# Nanobody substitutions at an acylphosphatase interface

The target is acylphosphatase from Aminomonas paucivorans: MDRKRPEPQLLCRRFLVEGRVQGVGFRRAGAEMARGLGLDGWIRNRGDRVEVLVQGAPEAVGAFARWLAQGPPWARVGCVKTWEEHPVPSGFCILPSVEEEDG

The starting nanobody, numbered sequentially along its chain: QVQLVESGGSLVQPGGSLRLSCAASGRTYEIFAIGWFRQAPGKEREFVAAISWIDGSTNYADSAKGRFTLSRDNTKNTVYLQMNSLKPDDTAVYYCAAQRPLRDPTRLENYDYWGQGTQVTVSS

Here is the predicted structure of the unmutated complex.
């Protein structure tokens, strides 16, 4: 009798996106992409960058990361930083803009 | 920046095995994938294999499929290329490279950081 719970690995990753990434519909496009992939998390402007956290199945997080390299049609994505993060609640939200965090 | 250091290249007999390592240091939060390329004398550098830093997915050149396996040790920021059933045609300098935002992993122009290379020689 196998009592193991299914343990699909959820990934939770944060991305900080630099480049020409504001004023081009990035947050809306990112939220649409994330929801279409079934990802939890959030997206917001941070200073002149876009910050996004996604959580979900590895394939979905990978697909989001591949999309993120290009962004919406008018974006010019430059440097992107990424980190693993702790799990977050379900659902995907666009959050209010924030300023750059002091040191 | 990001520094990449390859190791593990040596002389092996046909049919033998070898494991290459690529250790990443510096701004490793910029890495989205690690790829391996190789260059034989007088030939262009060619794609061998790549692994996503994001979801662990892998891509292999046709010449590597079934013989080579990529893996990653997240605790050491190191990628390994296990090469089995080696053939003389596998003789080359092997380079690891790091890709920032994910793009086609098979194209060398999509890699921003490169190691110095490690020599693999397959000869009887």
């Amino acid at each position: 009798m196998d009592r193991k719970r299914p343990e699909p690995q959820l990934l939770c990753r944060r991305f900080l996106v630099e480049g020409r990434v504001q004023g081009v519909g990035f947050r809306r496009a990112g939220a649409e992409m994330a929801r279409g992939l079934g990802l939890d998390g959030w997206i917001r402007n941070r200073g002149d960058r876009v910050e996004v956290l996604v959580q979900g199945a590895p394939e979905a997080v990978g697909a989001f990361a591949r999309w993120l390299a290009q962004g919406p049609p008018w974006a010019r994505v430059g440097c992107v930083k990424t980190w693993e993060e702790h799990p977050v609640p379900s659902g995907f939200c666009i959050l209010p803009s924030v300023e750059e965090e002091d040191g | 920046q990001v520094q990449l250091v390859e190791s593990g290249g040596s002389l092996v007999q046909p049919g033998g095995s070898l494991r290459l390592s690529c250790a990443a240091s510096g701004r490793t939060y910029e890495i989205f994938a690690i790829g391996w390329f190789r260059q034989a004398p007088g030939k262009e550098r060619e794609f061998v294999a790549a692994i996503s830093w994001i979801d662990g997915s892998t891509n292999y050149a046709d010449s590597a499929k079934g013989r080579f396996t990529l893996s990653r040790d997240n605790t050491k920021n190191t990628v390994y290329l296990q090469m089995n059933s080696l053939k003389p045609d596998d003789t080359a300098v092997y380079y690891c490279a790091a890709q920032r935002p994910l793009r086609d992993p098979t194209r060398l122009e999509n890699y921003d950081y490169w190691g110095q290379g490690t020599q693999v020689t397959v000869s009887s």

All structures and binding effects here are model predictions, and experiments might show otherwise.

## CDR1 and the target strand from C79 to W83

Trial 1 made the substitution E30->I in the binder's CDR1, where the glutamate only grazed target C79 and V80. The calculation strongly disfavored it, and the starting design remained the baseline. The variant could not be placed reliably on the target. Those faint contacts explain little, but a negative charge may suit a position near target K81 better than a branched hydrocarbon does.

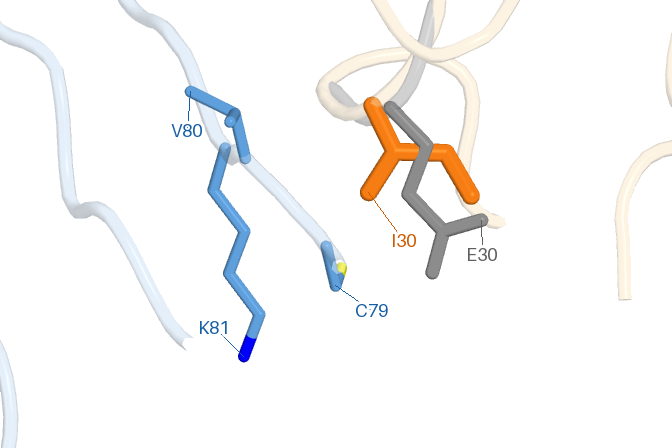
E30->I laid onto the baseline pose, with the old side chain in gray, the new one in orange and target C79, V80 and K81 in blue. The close-ups each come from a single predicted structure, whose polar contacts are dashed; only those that persist from model to model count as bonds in the text.

Trial 2 tested Y29->T. The binder's tyrosine lay against target K81 and W83, and its backbone hydrogen-bonded to that of target T82. The result was a predicted loss, so the baseline stood. Threonine preserved the hydrogen bond but no longer met K81 or W83, and binder P101 lost contact with target V80. A short side chain that branches next to the backbone may be poorly shaped to lie along this strand.

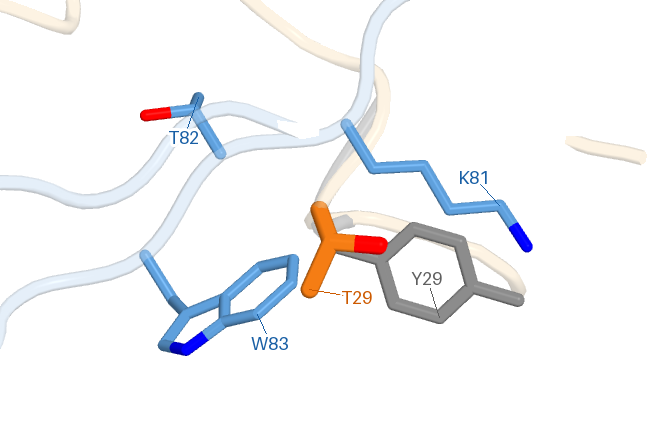
Y29->T beside target K81, T82 and W83.

Trial 3 combined Y29->N + I34->V in CDR1, replacing the same tyrosine and an isoleucine with no steady target contact. The pair was expected to enhance affinity and became the baseline. Binder N29 retained the contacts with target K81 and W83 and the backbone bond to T82, while V34 stayed clear of the target. An aromatic ring thus appeared unnecessary at position 29, although neither substitution could be credited alone.

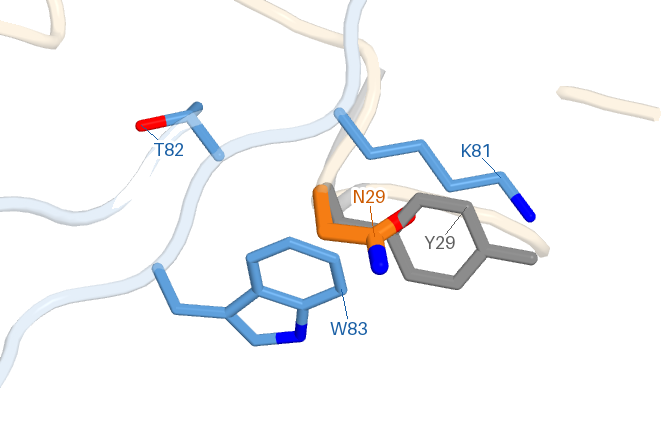
Y29->N beside target K81, T82 and W83.

In trial 4, I31->L altered a CDR1 residue that only brushed target T82. The variant was far inferior by the score and was dropped. Its binding pose was uncertain. Leucine has the same atoms as isoleucine but branches farther from the backbone, so the original shape may have helped support the loop.

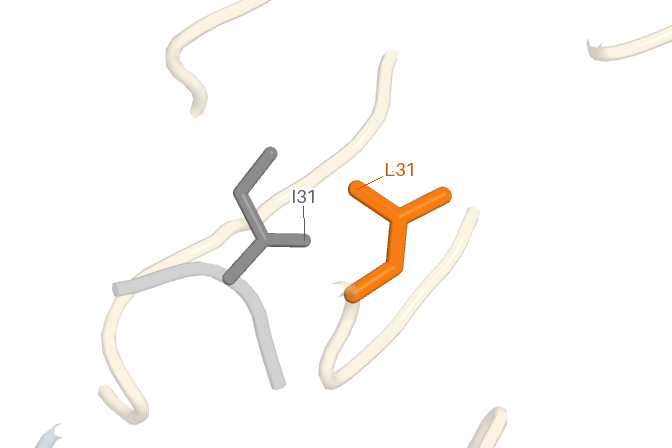
I31->L, with no target residue close enough to be drawn.

## CDR2 and the neighboring CDR1 loop

Trial 5 introduced S57->R in CDR2, at a serine that made no lasting contact with the target. A large predicted loss followed, leaving the baseline unchanged. The model found no dependable pose. One possible reason is that the long, positive side chain would sit near target R66 and be repelled by it.

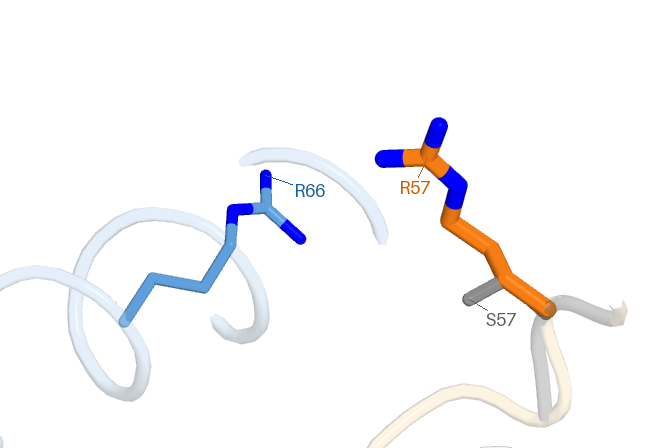
S57->R laid onto the baseline pose, near target R66.

Trial 6 made D55->N in CDR2. The aspartate rested against P58 and G62 on the target's helix, and in the starting design it had also formed a salt bridge with target R66. This substitution was expected to reduce affinity sharply and was not kept. The variant's placement was unresolved. Asparagine is nearly the same size but neutral, which suggests that the charge mattered near R66, even though the salt bridge was not a steady feature of this baseline.

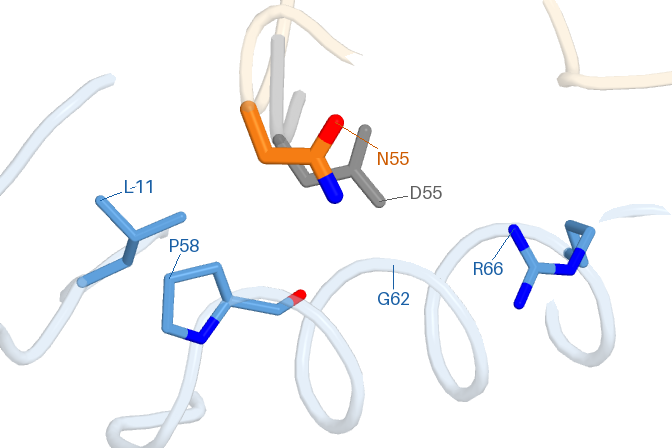
D55->N laid onto the baseline pose, with target L11, P58, G62 and R66.

Trial 7 tried I54->S. This CDR2 isoleucine nestled among target R13, on a strand, and V61 and A65, on the helix. The calculation disfavored serine by a wide margin, and the baseline held. No trustworthy pose emerged. A small polar side chain would probably leave the nonpolar surface between strand and helix uncovered.

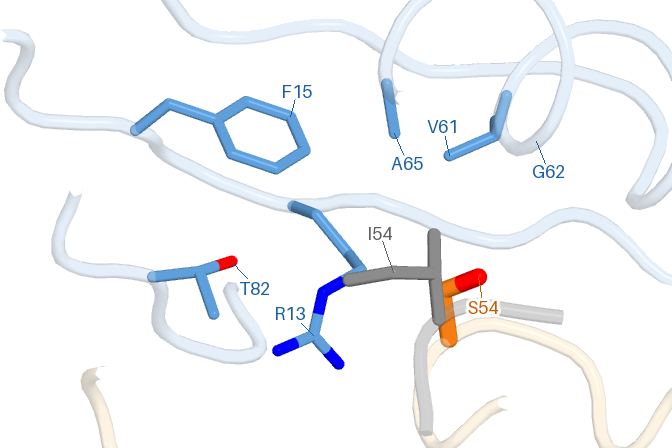
I54->S laid onto the baseline pose, among target R13, F15, V61, G62, A65 and T82.

Trial 8 returned to CDR1 with I31->N, again replacing the isoleucine at the fringe of target T82. The predicted loss was large, and the isoleucine stayed. Here too the pose was uncertain. With both a nonpolar and a polar replacement faring badly, position 31 seemed to need isoleucine's particular shape, perhaps to position its neighbor, binder F32.

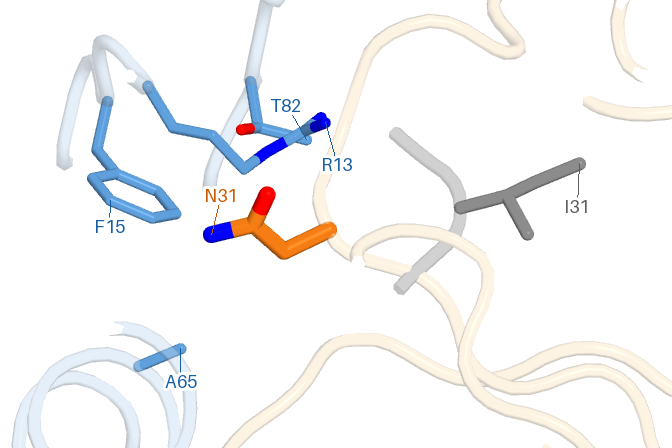
I31->N laid onto the baseline pose, with target R13, F15, A65 and T82.

Trial 9 examined I54->L at the CDR2 position that contacted target R13, V61 and A65. Leucine was much inferior by the score and was discarded. It gave no reliable pose either. Taken with the serine result, this suggests that being hydrophobic was not enough, and that the recess called for a close match in shape.

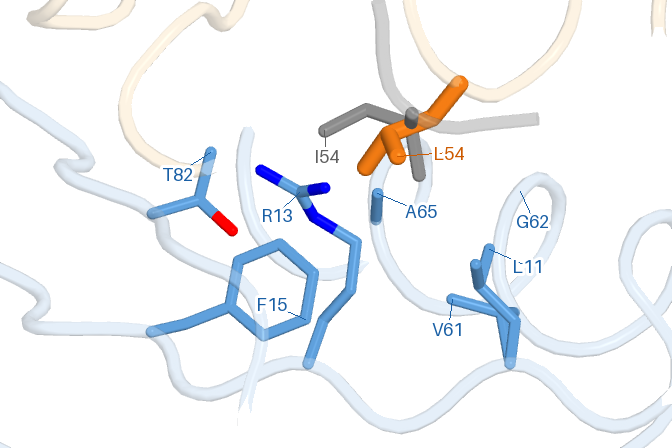
I54->L among target L11, R13, F15, V61, G62, A65 and T82.

Trial 10 reversed a charge in CDR1 with R27->D, where the arginine had no persistent target contact. The calculation favored the substitution, and it joined the baseline. Binder D27 made no steady contact either, but binder E30 now lay against target K81. Exchanging a positive charge for a negative one plausibly made the loop more attractive to that lysine, since charges can interact without touching.

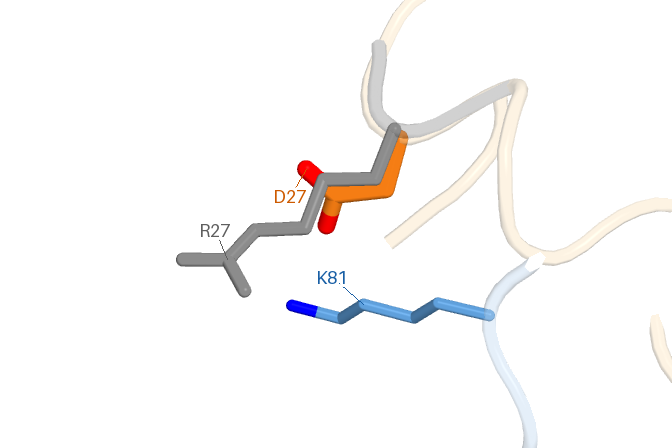
R27->D near target K81.

## CDR3 and the target helix

Trial 11 paired I31->L + R103->G. The CDR1 isoleucine skimmed target T82, and the CDR3 arginine had no regular contact with the target. Together they were expected to reduce affinity greatly, and neither was carried forward. Binder L31 still skimmed T82 and G103 made no steady contact, while the contact with target A69 passed from binder P101 to L102. Since I31->L had already produced a large predicted loss alone, the effect of the glycine remained unclear.

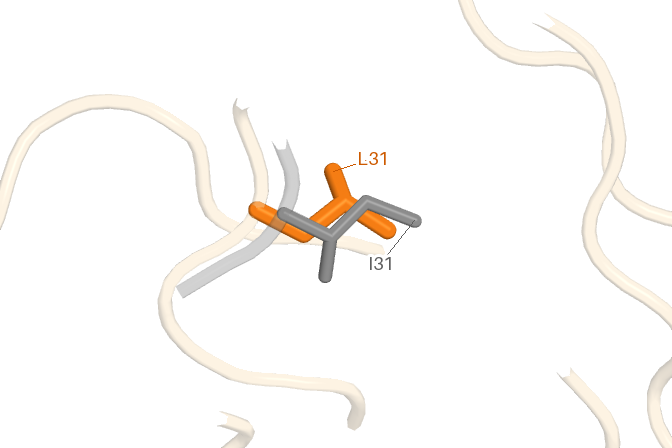
I31->L, with no target residue near enough to appear.

Trial 12 made P101->A in CDR3, where the proline sat against target A69 on the helix and V80 on the strand. This brought a predicted gain and a new baseline. Alanine only grazed A69, and binder E30 lost its contact with target K81, so the contacts do not explain the result. Removing the proline ring may have let the loop's backbone settle more comfortably.

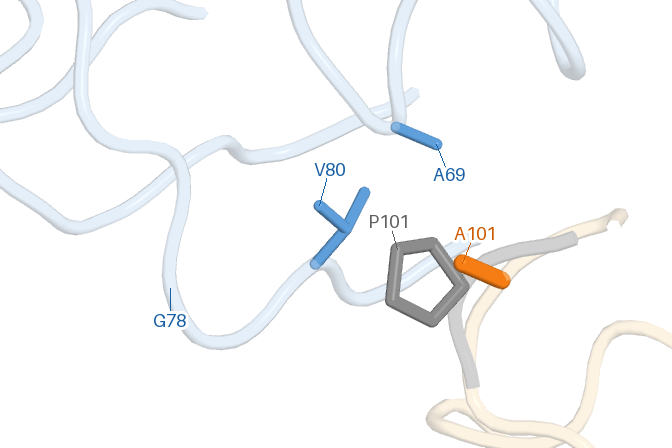
P101->A with target A69, G78 and V80.

Trial 13 tested L102->T at the next CDR3 position, whose leucine leaned on R66 in the target's helix. The calculation heavily disfavored it, and leucine was retained. Threonine still touched R66, so the identity of the partner did not account for the difference. A shorter, partly polar side chain probably covered the arginine's hydrocarbon stem less well.

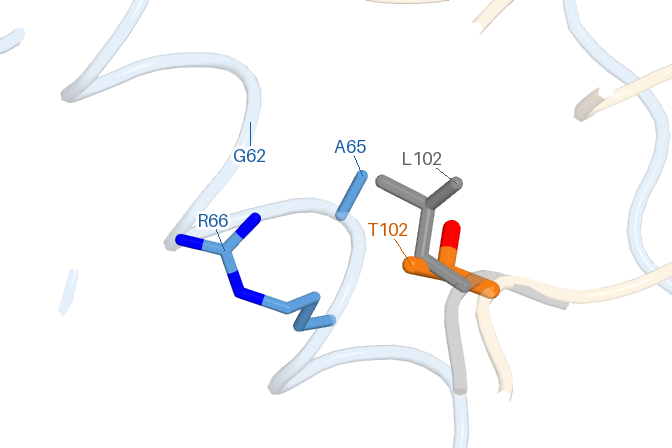
L102->T beside target G62, A65 and R66.

Trial 14 replaced the same leucine, still resting on target R66, through L102->N. Affinity was expected to fall steeply, and the baseline was unchanged. The model could not settle on a pose. Asparagine resembles leucine in outline but ends in a polar amide, so both substitutions at this position pointed to a need for nonpolar bulk.

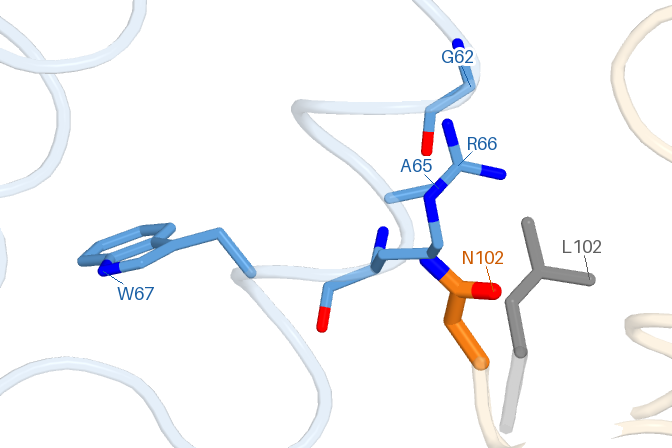
L102->N laid onto the baseline pose, with target G62, A65, R66 and W67.

## CDR1 between the target's helix and sheet

Trial 15 made F32->W. The binder's phenylalanine occupied a largely nonpolar patch formed by target F15, A65, V80 and T82. Tryptophan was inferior by the score and was set aside. It kept F15, A65 and V80, reached target A69 and hydrogen-bonded to the V80 backbone, but lost T82. Binder I54 also traded target V61 for F15. The larger ring may have disturbed the fit by more than its new bond could repay.

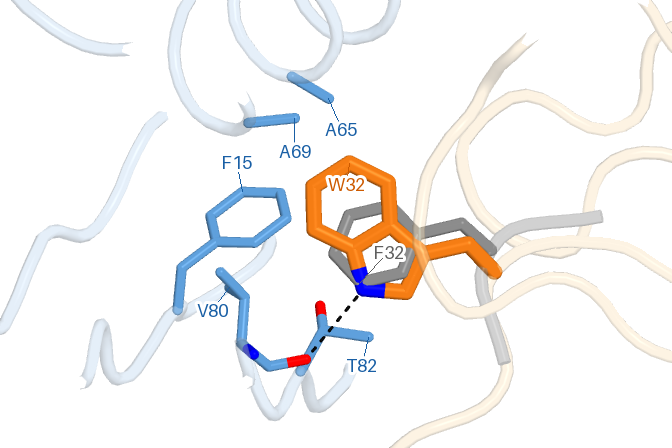
F32->W among target F15, A65, A69, V80 and T82.

In trial 16, F32->G removed the side chain that contacted target F15, A65, V80 and T82. A large predicted loss resulted, and the baseline stayed. The variant had no convincing pose. Glycine would leave the patch empty and make the loop more flexible, and both effects probably counted against it.

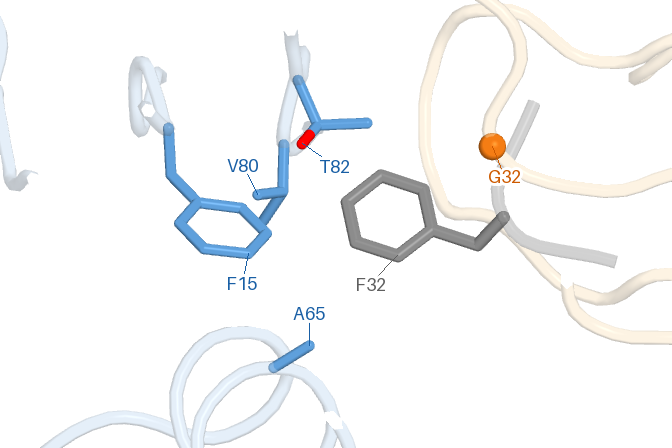
F32->G with target F15, A65, V80 and T82.

Trial 17 added a hydroxyl to the ring in that same patch with F32->Y. The substitution was expected to reduce affinity, so phenylalanine remained. Tyrosine kept target F15, V80 and T82 and hydrogen-bonded to the V80 backbone, while binder E30 regained target K81. However, the ring lost target A65. As with tryptophan, accommodating a polar group may have pulled the ring out of its preferred position.

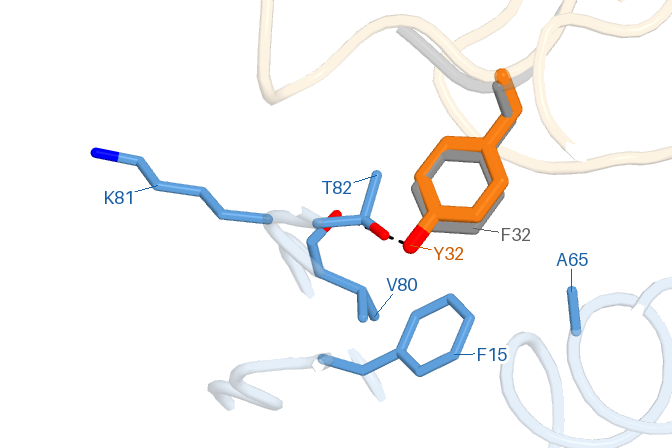
F32->Y among target F15, A65, V80, K81 and T82.

## What the target wants from a binder

The best design carried R27->D + Y29->N + I34->V + P101->A. It was far superior to the start by the score, and its interface was predicted with confidence.

Its sequence: QVQLVESGGSLVQPGGSLRLSCAASGDTNEIFAVGWFRQAPGKEREFVAAISWIDGSTNYADSAKGRFTLSRDNTKNTVYLQMNSLKPDDTAVYYCAAQRALRDPTRLENYDYWGQGTQVTVSS

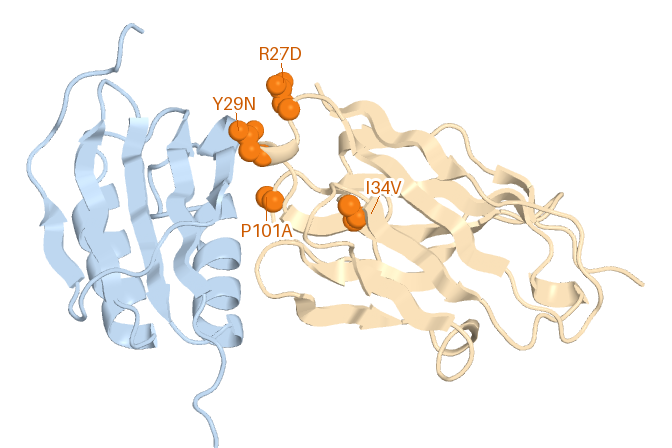
The whole final complex, with the target in pale blue, the binder in pale orange and the side chains that differ from the start as orange spheres.

The predictions favor a core of closely fitted nonpolar side chains on the binder: phenylalanine at 32 against target F15, A65, V80 and T82, isoleucine at 54 against target R13, V61 and A65, and leucine at 102 along target R66. Binder I31 is also best preserved, despite its slight contact.

Around that core, they favor acidic residues: binder D55 by target P58 and G62, E30 at target C79, and D27 in the loop facing target K81. Binder position 29 should lie against target K81 and W83 while its backbone bonds to T82, as asparagine did in the design that also carried V34. Alanine is preferred to proline at binder position 101.

The calculations argue against arginine at binder position 57, threonine at 29, neutral replacements at 30 or 55, and small or polar residues in the core. They also disfavor seemingly mild changes, including leucine at 31 or 54 and larger aromatic rings at 32, even when those rings add a hydrogen bond.